# Substitutions in a minibinder against an archaeal PLD phosphodiesterase domain-containing protein

Target sequence: MHPQDLLETCFSPKGNCAGRVAYWVGRANSSIHILIYSFTLNAIGDALVQAKRRGIDVKIVWDEGNWNATGSEYQKLKNSGIAIRIDHRHGLLHDKVAIIDQHIIITGSFNWSQAANQENRENLVVIDSPAWASAYEQHFQQVWNATTP

Starting binder sequence: SLEKRIKVKEDLVNELAEIANENGNKFLVAAIVLAGSSAFVNPGFKSDKEFFKLIKDIVEEYAKENPEEAKKLIKAIDKYEKKLEKVVEEEKQ

Folding the sequences together gives this model.
């Protein structure tokens, strides 16, 4: 990883990491591919709905234990026409990853939840690296192809 | 349990990232967070031993010009290795 690849670091609870994820989602030009554990934050959900309205290729794979949790953004996102799959395999999908435009990744410990944004100590990085994005995209495609709508 | 092992590794990554961030070592922050993320993206892809080796190698590479930072990071790694050994021993019940 080269120094110029690092676009941003963010630490919860004071860094407003929810706002940073929403910002980068809002800048997408072609695709947003997501692996997520917990996703209850309205600001990020709203940004994804707007990305879908712009014609962005939005795909989500969601953890089986959390897709329908209280406050989940699932129904909002599904109603917008975003392609969502649930990881039903034995084990956890513990990822918190967004791959944007095949060259930007957002990753770290930051769940897309209120607790992660305002209570927990979390970390998040935004990396502009086609090589890293490609590695994460290969993983995304393996999970996506192993799941069904 | 897998959840307890993940928690130990997440806590290590957070502590190392915070130490690096306090010292302004942004590239160490990124390398540590990416290593943690890649291990969590595919749980069981790396053994616990392989994960700790990767983290130690990253610290040696990205903190080599700051011996005081490196000492703090290695101390934290040793602490969490011991915590993980305890989790593993409890699983042998």
């Amino acid at each position: 990883m080269h120094p110029q690849d690092l676009l941003e670091t963010c630490f919860s609870p004071k860094g407003n990491c929810a706002g940073r994820v929403a910002y980068w989602v809002g800048r997408a030009n072609s695709s947003i591919h997501i692996l997520i554990y917990s996703f209850t934050l309205n600001a990020i959900g709203d940004a994804l709905v707007q990305a879908k309205r712009r014609g962005i290729d939005v795909k989500i794979v969601w953890d089986e234990g959390n897709w329908n949790a209280t406050g989940s953004e699932y129904q909002k996102l599904k109603n917008s026409g975003i392609a969502i799959r649930i990881d039903h395999r034995h084990g956890l999908l513990h990822d918190k990853v967004a791959i944007i435009d095949q060259h930007i990744i957002i990753t770290g410990s930051f769940n897309w939840s209120q607790a992660a944004n305002q209570e927990n100590r979390e970390n998040l990085v935004v990396i502009d690296s086609p090589a890293w994005a490609s590695a994460y995209e290969q993983h995304f495609q393996q999970v996506w192809n192993a799941t069904t709508p | 349990s897998l959840e307890k092992r993940i928690k130990v590794k997440e806590d290590l990554v957070n502590e190392l990232a915070e130490i690096a961030n306090e010292n302004g070592n942004k590239f160490l922050v990124a390398a540590i967070v990416l290593a943690g993320s890649s291990a969590f993206v595919n749980p069981g892809f790396k053994s616990d031993k392989e994960f700790f080796k990767l983290i130690k190698d990253i610290v040696e590479e990205y903190a080599k010009e700051n011996p005081e930072e490196a000492k703090k990071l290695i101390k934290a790694i040793d602490k969490y290795e011991k915590k993980l050994e305890k989790v593993v021993e409890e699983e042998k019940q």

All structures and effects described here are computed predictions, not measurements, and real binding may differ.

## Step 1: N14→F

N14, in the binder's first helix, hydrogen-bonds to target N123. Replacing it with phenylalanine is predicted to destabilize the complex greatly. The model cannot place this variant reliably, but a rigid ring with no hydrogen-bonding groups probably suits this polar site poorly. The starting design is retained.

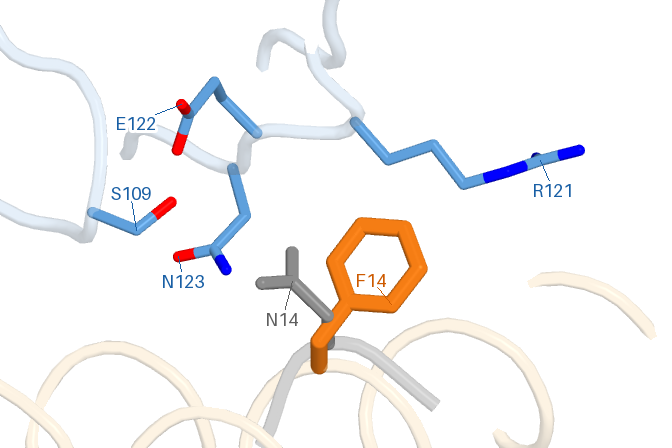
N14→F beside target S109, R121, E122 and N123, with the old side chain gray, the new one orange and target residues blue. Throughout, dashed lines are the polar contacts of just the one model drawn; a bond that most other predictions lack is treated as absent in the text.

## Step 2: V29→I

V29, in the binder's second helix, rests against target F11. The isoleucine variant comes out behind in the prediction and is dropped. I29 still meets F11, so the contacts leave the loss unexplained.

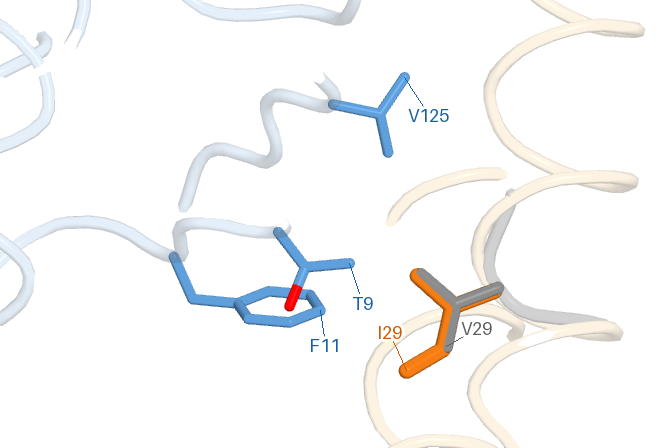
V29→I with target T9, F11 and V125.

## Step 3: F27→M

Binder F27, also in helix 2, lies against M1 and P3 at the target's N-terminus. Methionine here is predicted to stabilize the complex. M27 keeps those contacts and adds target H2, while binder V29 now reaches target T9. A flexible hydrophobic chain may follow this surface better than a ring does. The substitution is carried forward.

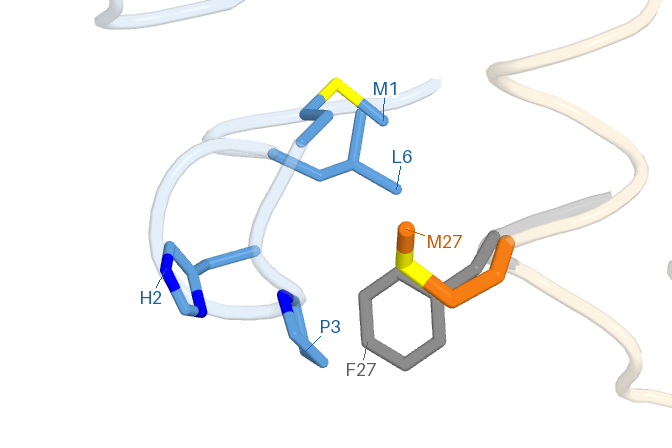
F27→M with target M1, H2, P3 and L6.

## Step 4: V33→F

In helix 2, binder V33 sits on the target strand residues N123 and V125. With phenylalanine the design falls far behind in the prediction, and valine stays. No dependable binding arrangement emerges, possibly because the ring cannot fit between helix and strand.

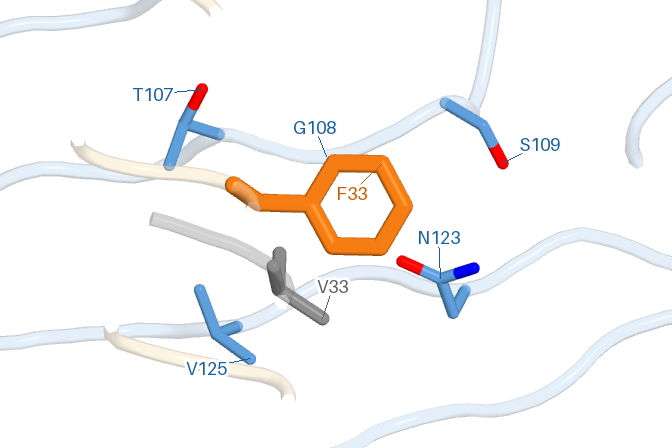
V33→F with target T107, G108, S109, N123 and V125.

## Step 5: F40→Y

F40 lies in a binder loop and has no persistent contact with the target. Tyrosine leaves the predicted stability essentially unchanged and is not adopted. Y40 only grazes target D95, so its hydroxyl appears to add little.

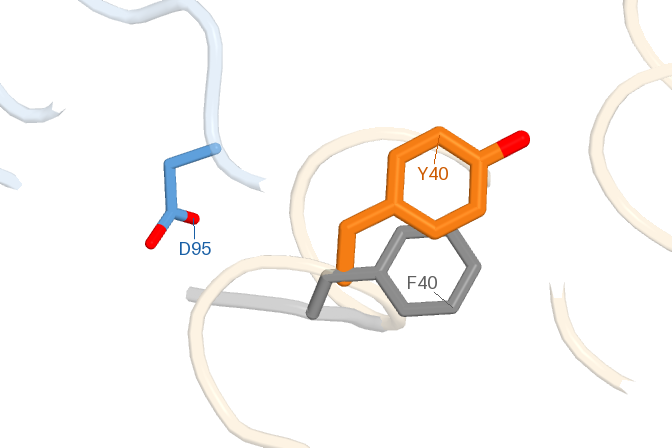
F40→Y with target D95.

## Step 6: S37→H

Binder S37, in helix 2, nestles against target T107 and hydrogen-bonds to both T107 and Y136. Histidine is predicted to destabilize the complex severely and is rejected. H37 instead contacts target G108 and S109, and hydrogen-bonds to the S109 backbone and N123. These new bonds apparently cannot replace those made by serine's small hydroxyl.

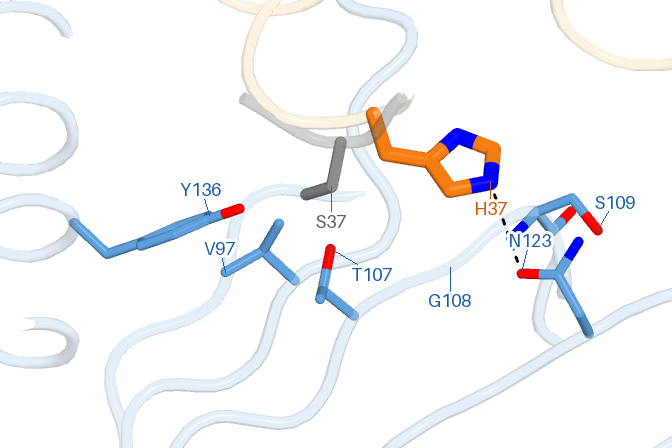
S37→H with target V97, T107, G108, S109, N123 and Y136.

## Step 7: E18→A

E18, in binder helix 1, touches target F11 and forms a salt bridge with R121. The alanine variant comes out level with the best design so far, which keeps E18. A18 loses the bridge and only brushes F11, while binder E10 settles against target H94 and binder N14 hydrogen-bonds to target S109. The bridge may contribute little, or these gains may offset its loss.

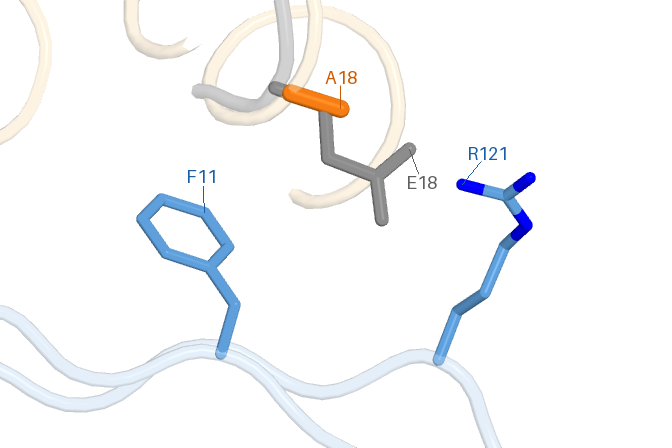
E18→A with target F11 and R121.

## Step 8: S37→N

Asparagine replaces binder S37, the helix 2 residue bonded to target T107 and Y136. The variant comes out far behind in the prediction and is discarded. N37 still hydrogen-bonds to T107 but loses the bond to Y136 and the close fit against T107. Polarity alone seems insufficient here, with the reach of the side chain also mattering.

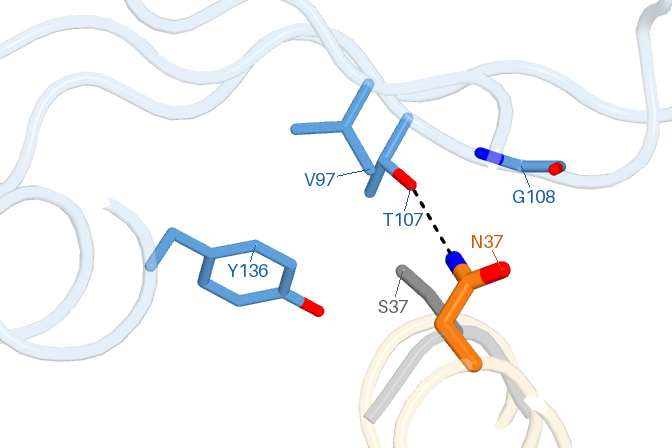
S37→N with target V97, T107, G108 and Y136.

## Step 9: N14→E

In the best design so far, binder N14 lies against target R121 and E122 and hydrogen-bonds to N123, including its backbone. Glutamate is predicted to stabilize the complex and is carried forward. E14 preserves these contacts, although it brings a negative charge close to E122. Its longer reach or the nearby positive R121 might compensate, but the contacts give no clear explanation.

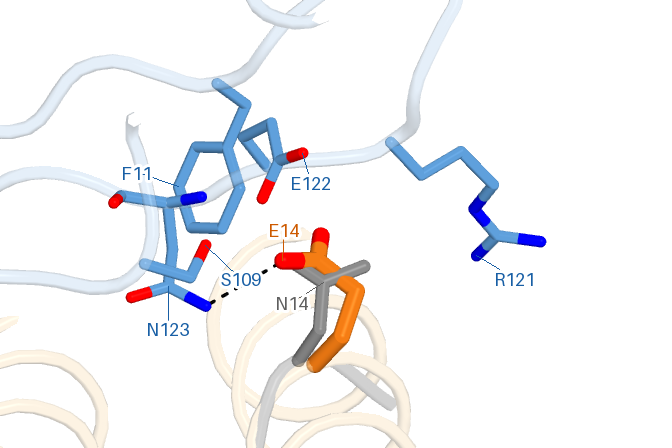
N14→E with target F11, S109, R121, E122 and N123.

## Step 10: E3→F

E3, near the start of binder helix 1, leans on target loop residue L92. Phenylalanine makes no appreciable difference to the prediction, so E3 remains. F3 touches the same leucine, suggesting that extra hydrophobic surface gains little here.

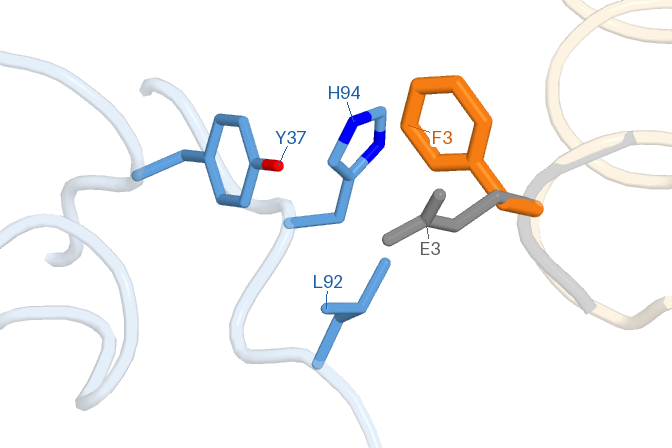
E3→F with target Y37, L92 and H94.

## Step 11: A17→V

Binder A17, in helix 1, sits against the ring of target F11. A large destabilization is predicted for valine, and alanine is kept. V17 still contacts F11, but binder E10 loses its salt bridge to target K96, and binder E14 loses its contact with target E122 and its bond to the N123 backbone. The branched side chain probably displaces the helix enough to disturb these polar contacts.

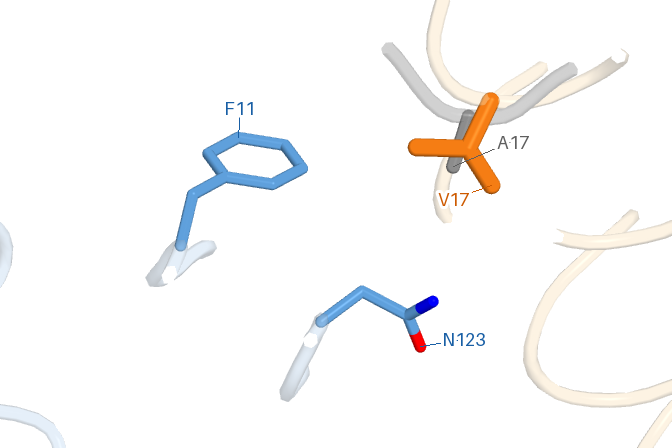
A17→V with target F11 and N123.

## Step 12: K26→L

K26, in binder helix 2, makes only glancing contact with target L6. Leucine comes out behind in the prediction and is not retained. L26 skims target L6 and T9, while the bridge from binder E10 to target K96 disappears. That loss may account for the result, though its link to position 26 is unclear.

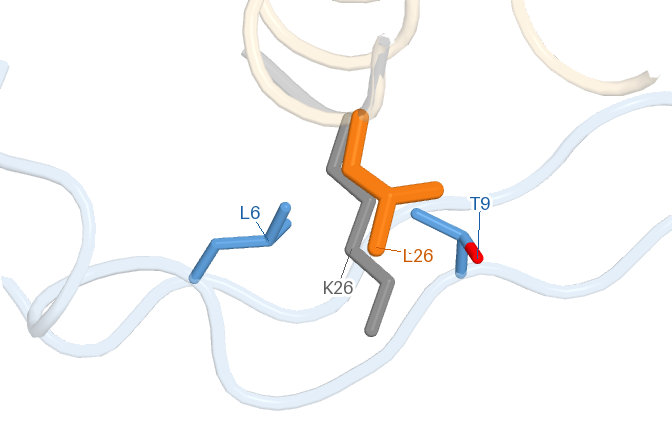
K26→L with target L6 and T9.

## Step 13: E18→V, K26→M and F40→Y

In the binder, E18 contacts target F11 and pairs with R121, K26 grazes target L6, and loop residue F40 has no lasting target contact. Together the substitutions are predicted to destabilize the complex, and none is kept. V18 loses R121 and scarcely meets F11, M26 rests on target T9, and Y40 makes no stable contact. Binder V29 loses T9, the E10 bridge to target K96 breaks, and binder E14 no longer sits close to the charge of target E122. Step 12 hints at a role for position 26, but no single substitution can be blamed.

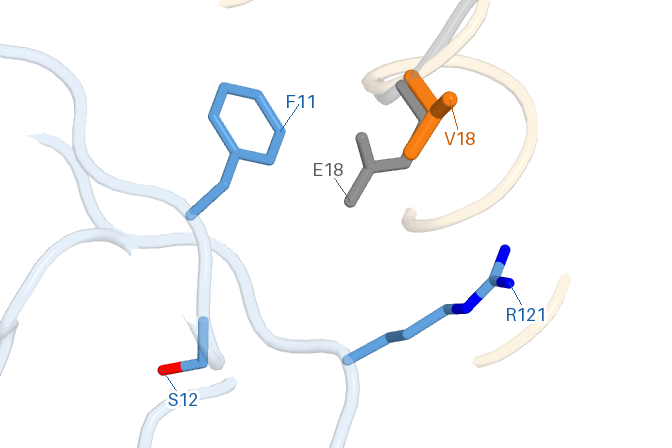
E18→V with target F11, S12 and R121.

## Step 14: E10→H, E14→D and L34→V

In binder helix 1, E10 hydrogen-bonds to target H94 and pairs with K96, while E14 contacts target R121 and E122 and bonds to N123. In helix 2, L34 lies against target M1, I127 and W132. The combination lands far behind in the prediction and is rejected.

H10 switches to hydrogen bonds with target S109, E122 and the R121 backbone. D14 retains only R121, and V34 only W132. Binder K26 gains firmer contact with target L6, but binder E18 loses its salt bridge and binder S37 its close fit against target T107. Lost charge pairing and shorter side chains could both contribute, and their effects cannot be separated.

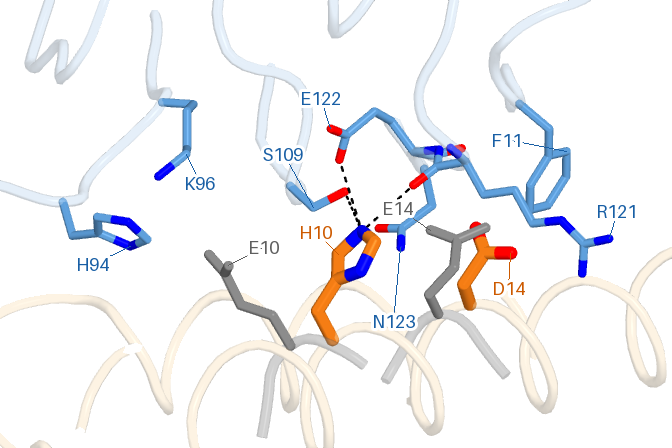
E14→D and E10→H with target F11, H94, K96, S109, R121, E122 and N123.

## Step 15: E14→K, F45→I and I55→L

Binder E14 bonds to target N123 and lies against R121 and the similarly charged E122. Binder F45, in a loop, and I55, in helix 3, have no sustained target contact. This set comes out ahead in the prediction, and all three substitutions are carried forward.

K14 gives up the N123 bonds, rests against target S109 and forms a salt bridge with E122. I45 and L55 still make no lasting target contact. Turning repulsion into attraction is a plausible reason for the gain, although the other substitutions could act through the binder's fold.

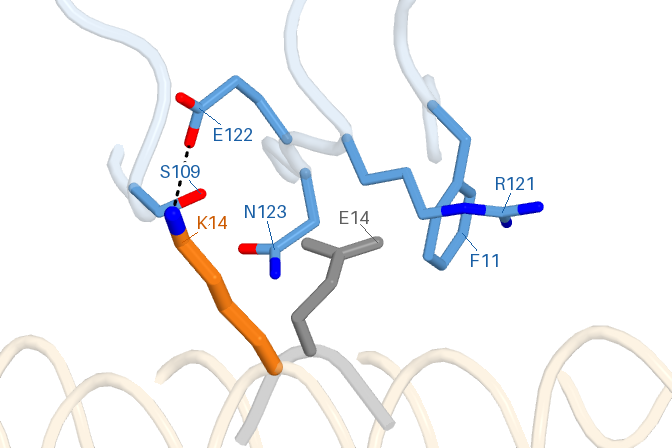
E14→K with target F11, S109, R121, E122 and N123.

## Step 16: S37→F

Phenylalanine takes the place of binder S37 and its hydrogen bonds to target T107 and Y136. The substitution is predicted to destabilize the complex, so serine stays. F37 lies against target G108 and S109, and binder S38 gains contact with target W132. Meanwhile, binder E10 loses its bridge to target K96 and binder V33 loses target N123. As with histidine and asparagine, the bond to Y136 is gone, a likely shared cause. The ring's smaller penalty suggests that bulk is not the whole explanation.

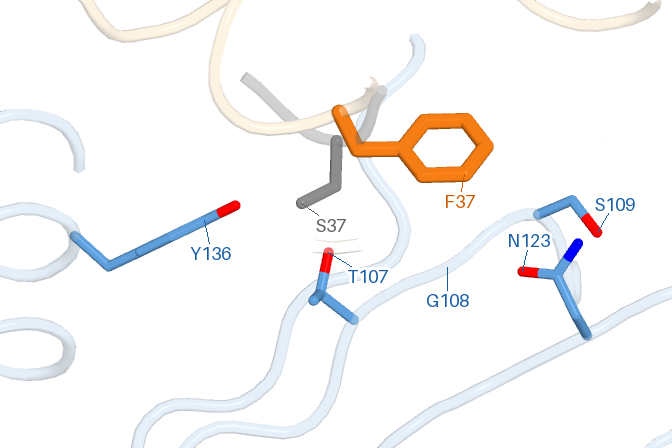
S37→F with target T107, G108, S109, N123 and Y136.

## The resulting design and what the predictions favor

The best design overall comes from step 15 and differs from the start by N14→K, F27→M, F45→I and I55→L. It comes out far ahead of the starting design in the prediction, with a confidently modelled interface.

Final binder sequence: SLEKRIKVKEDLVKELAEIANENGNKMLVAAIVLAGSSAFVNPGIKSDKEFFKLLKDIVEEYAKENPEEAKKLIKAIDKYEKKLEKVVEEEKQ

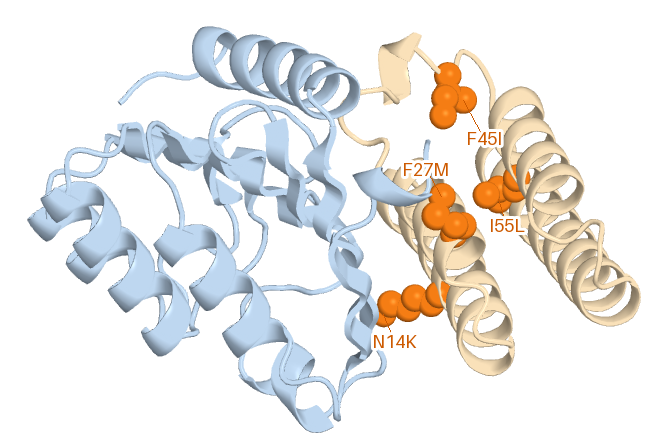
The whole final complex, with the target pale blue, the binder pale orange and side chains that differ from the start as orange spheres.

The binder's first two helices carry the interface. In helix 1, the predictions favor a small alanine at 17 against target F11 and a long, charged side chain at 14. Glutamate helps there on its own, and lysine, tested only in combination, pairs with target E122. The bridge from binder E10 to target K96 appears worth preserving, since several weaker predicted complexes lack it. Binder positions 3 and 18 and loop position 40 each tolerate the single substitution tried.

In helix 2, the predictions favor flexible methionine at 27 against the target's N-terminus, compact valines at 29 and 33 on its strands, and serine at 37 bonded to target T107 and Y136. Binder L34 covers target M1, I127, W132 and Y136, though it is never varied alone. The predictions argue against aromatic rings at binder positions 14 and 33, larger side chains at 17, 29 and 37, and leucine in place of K26.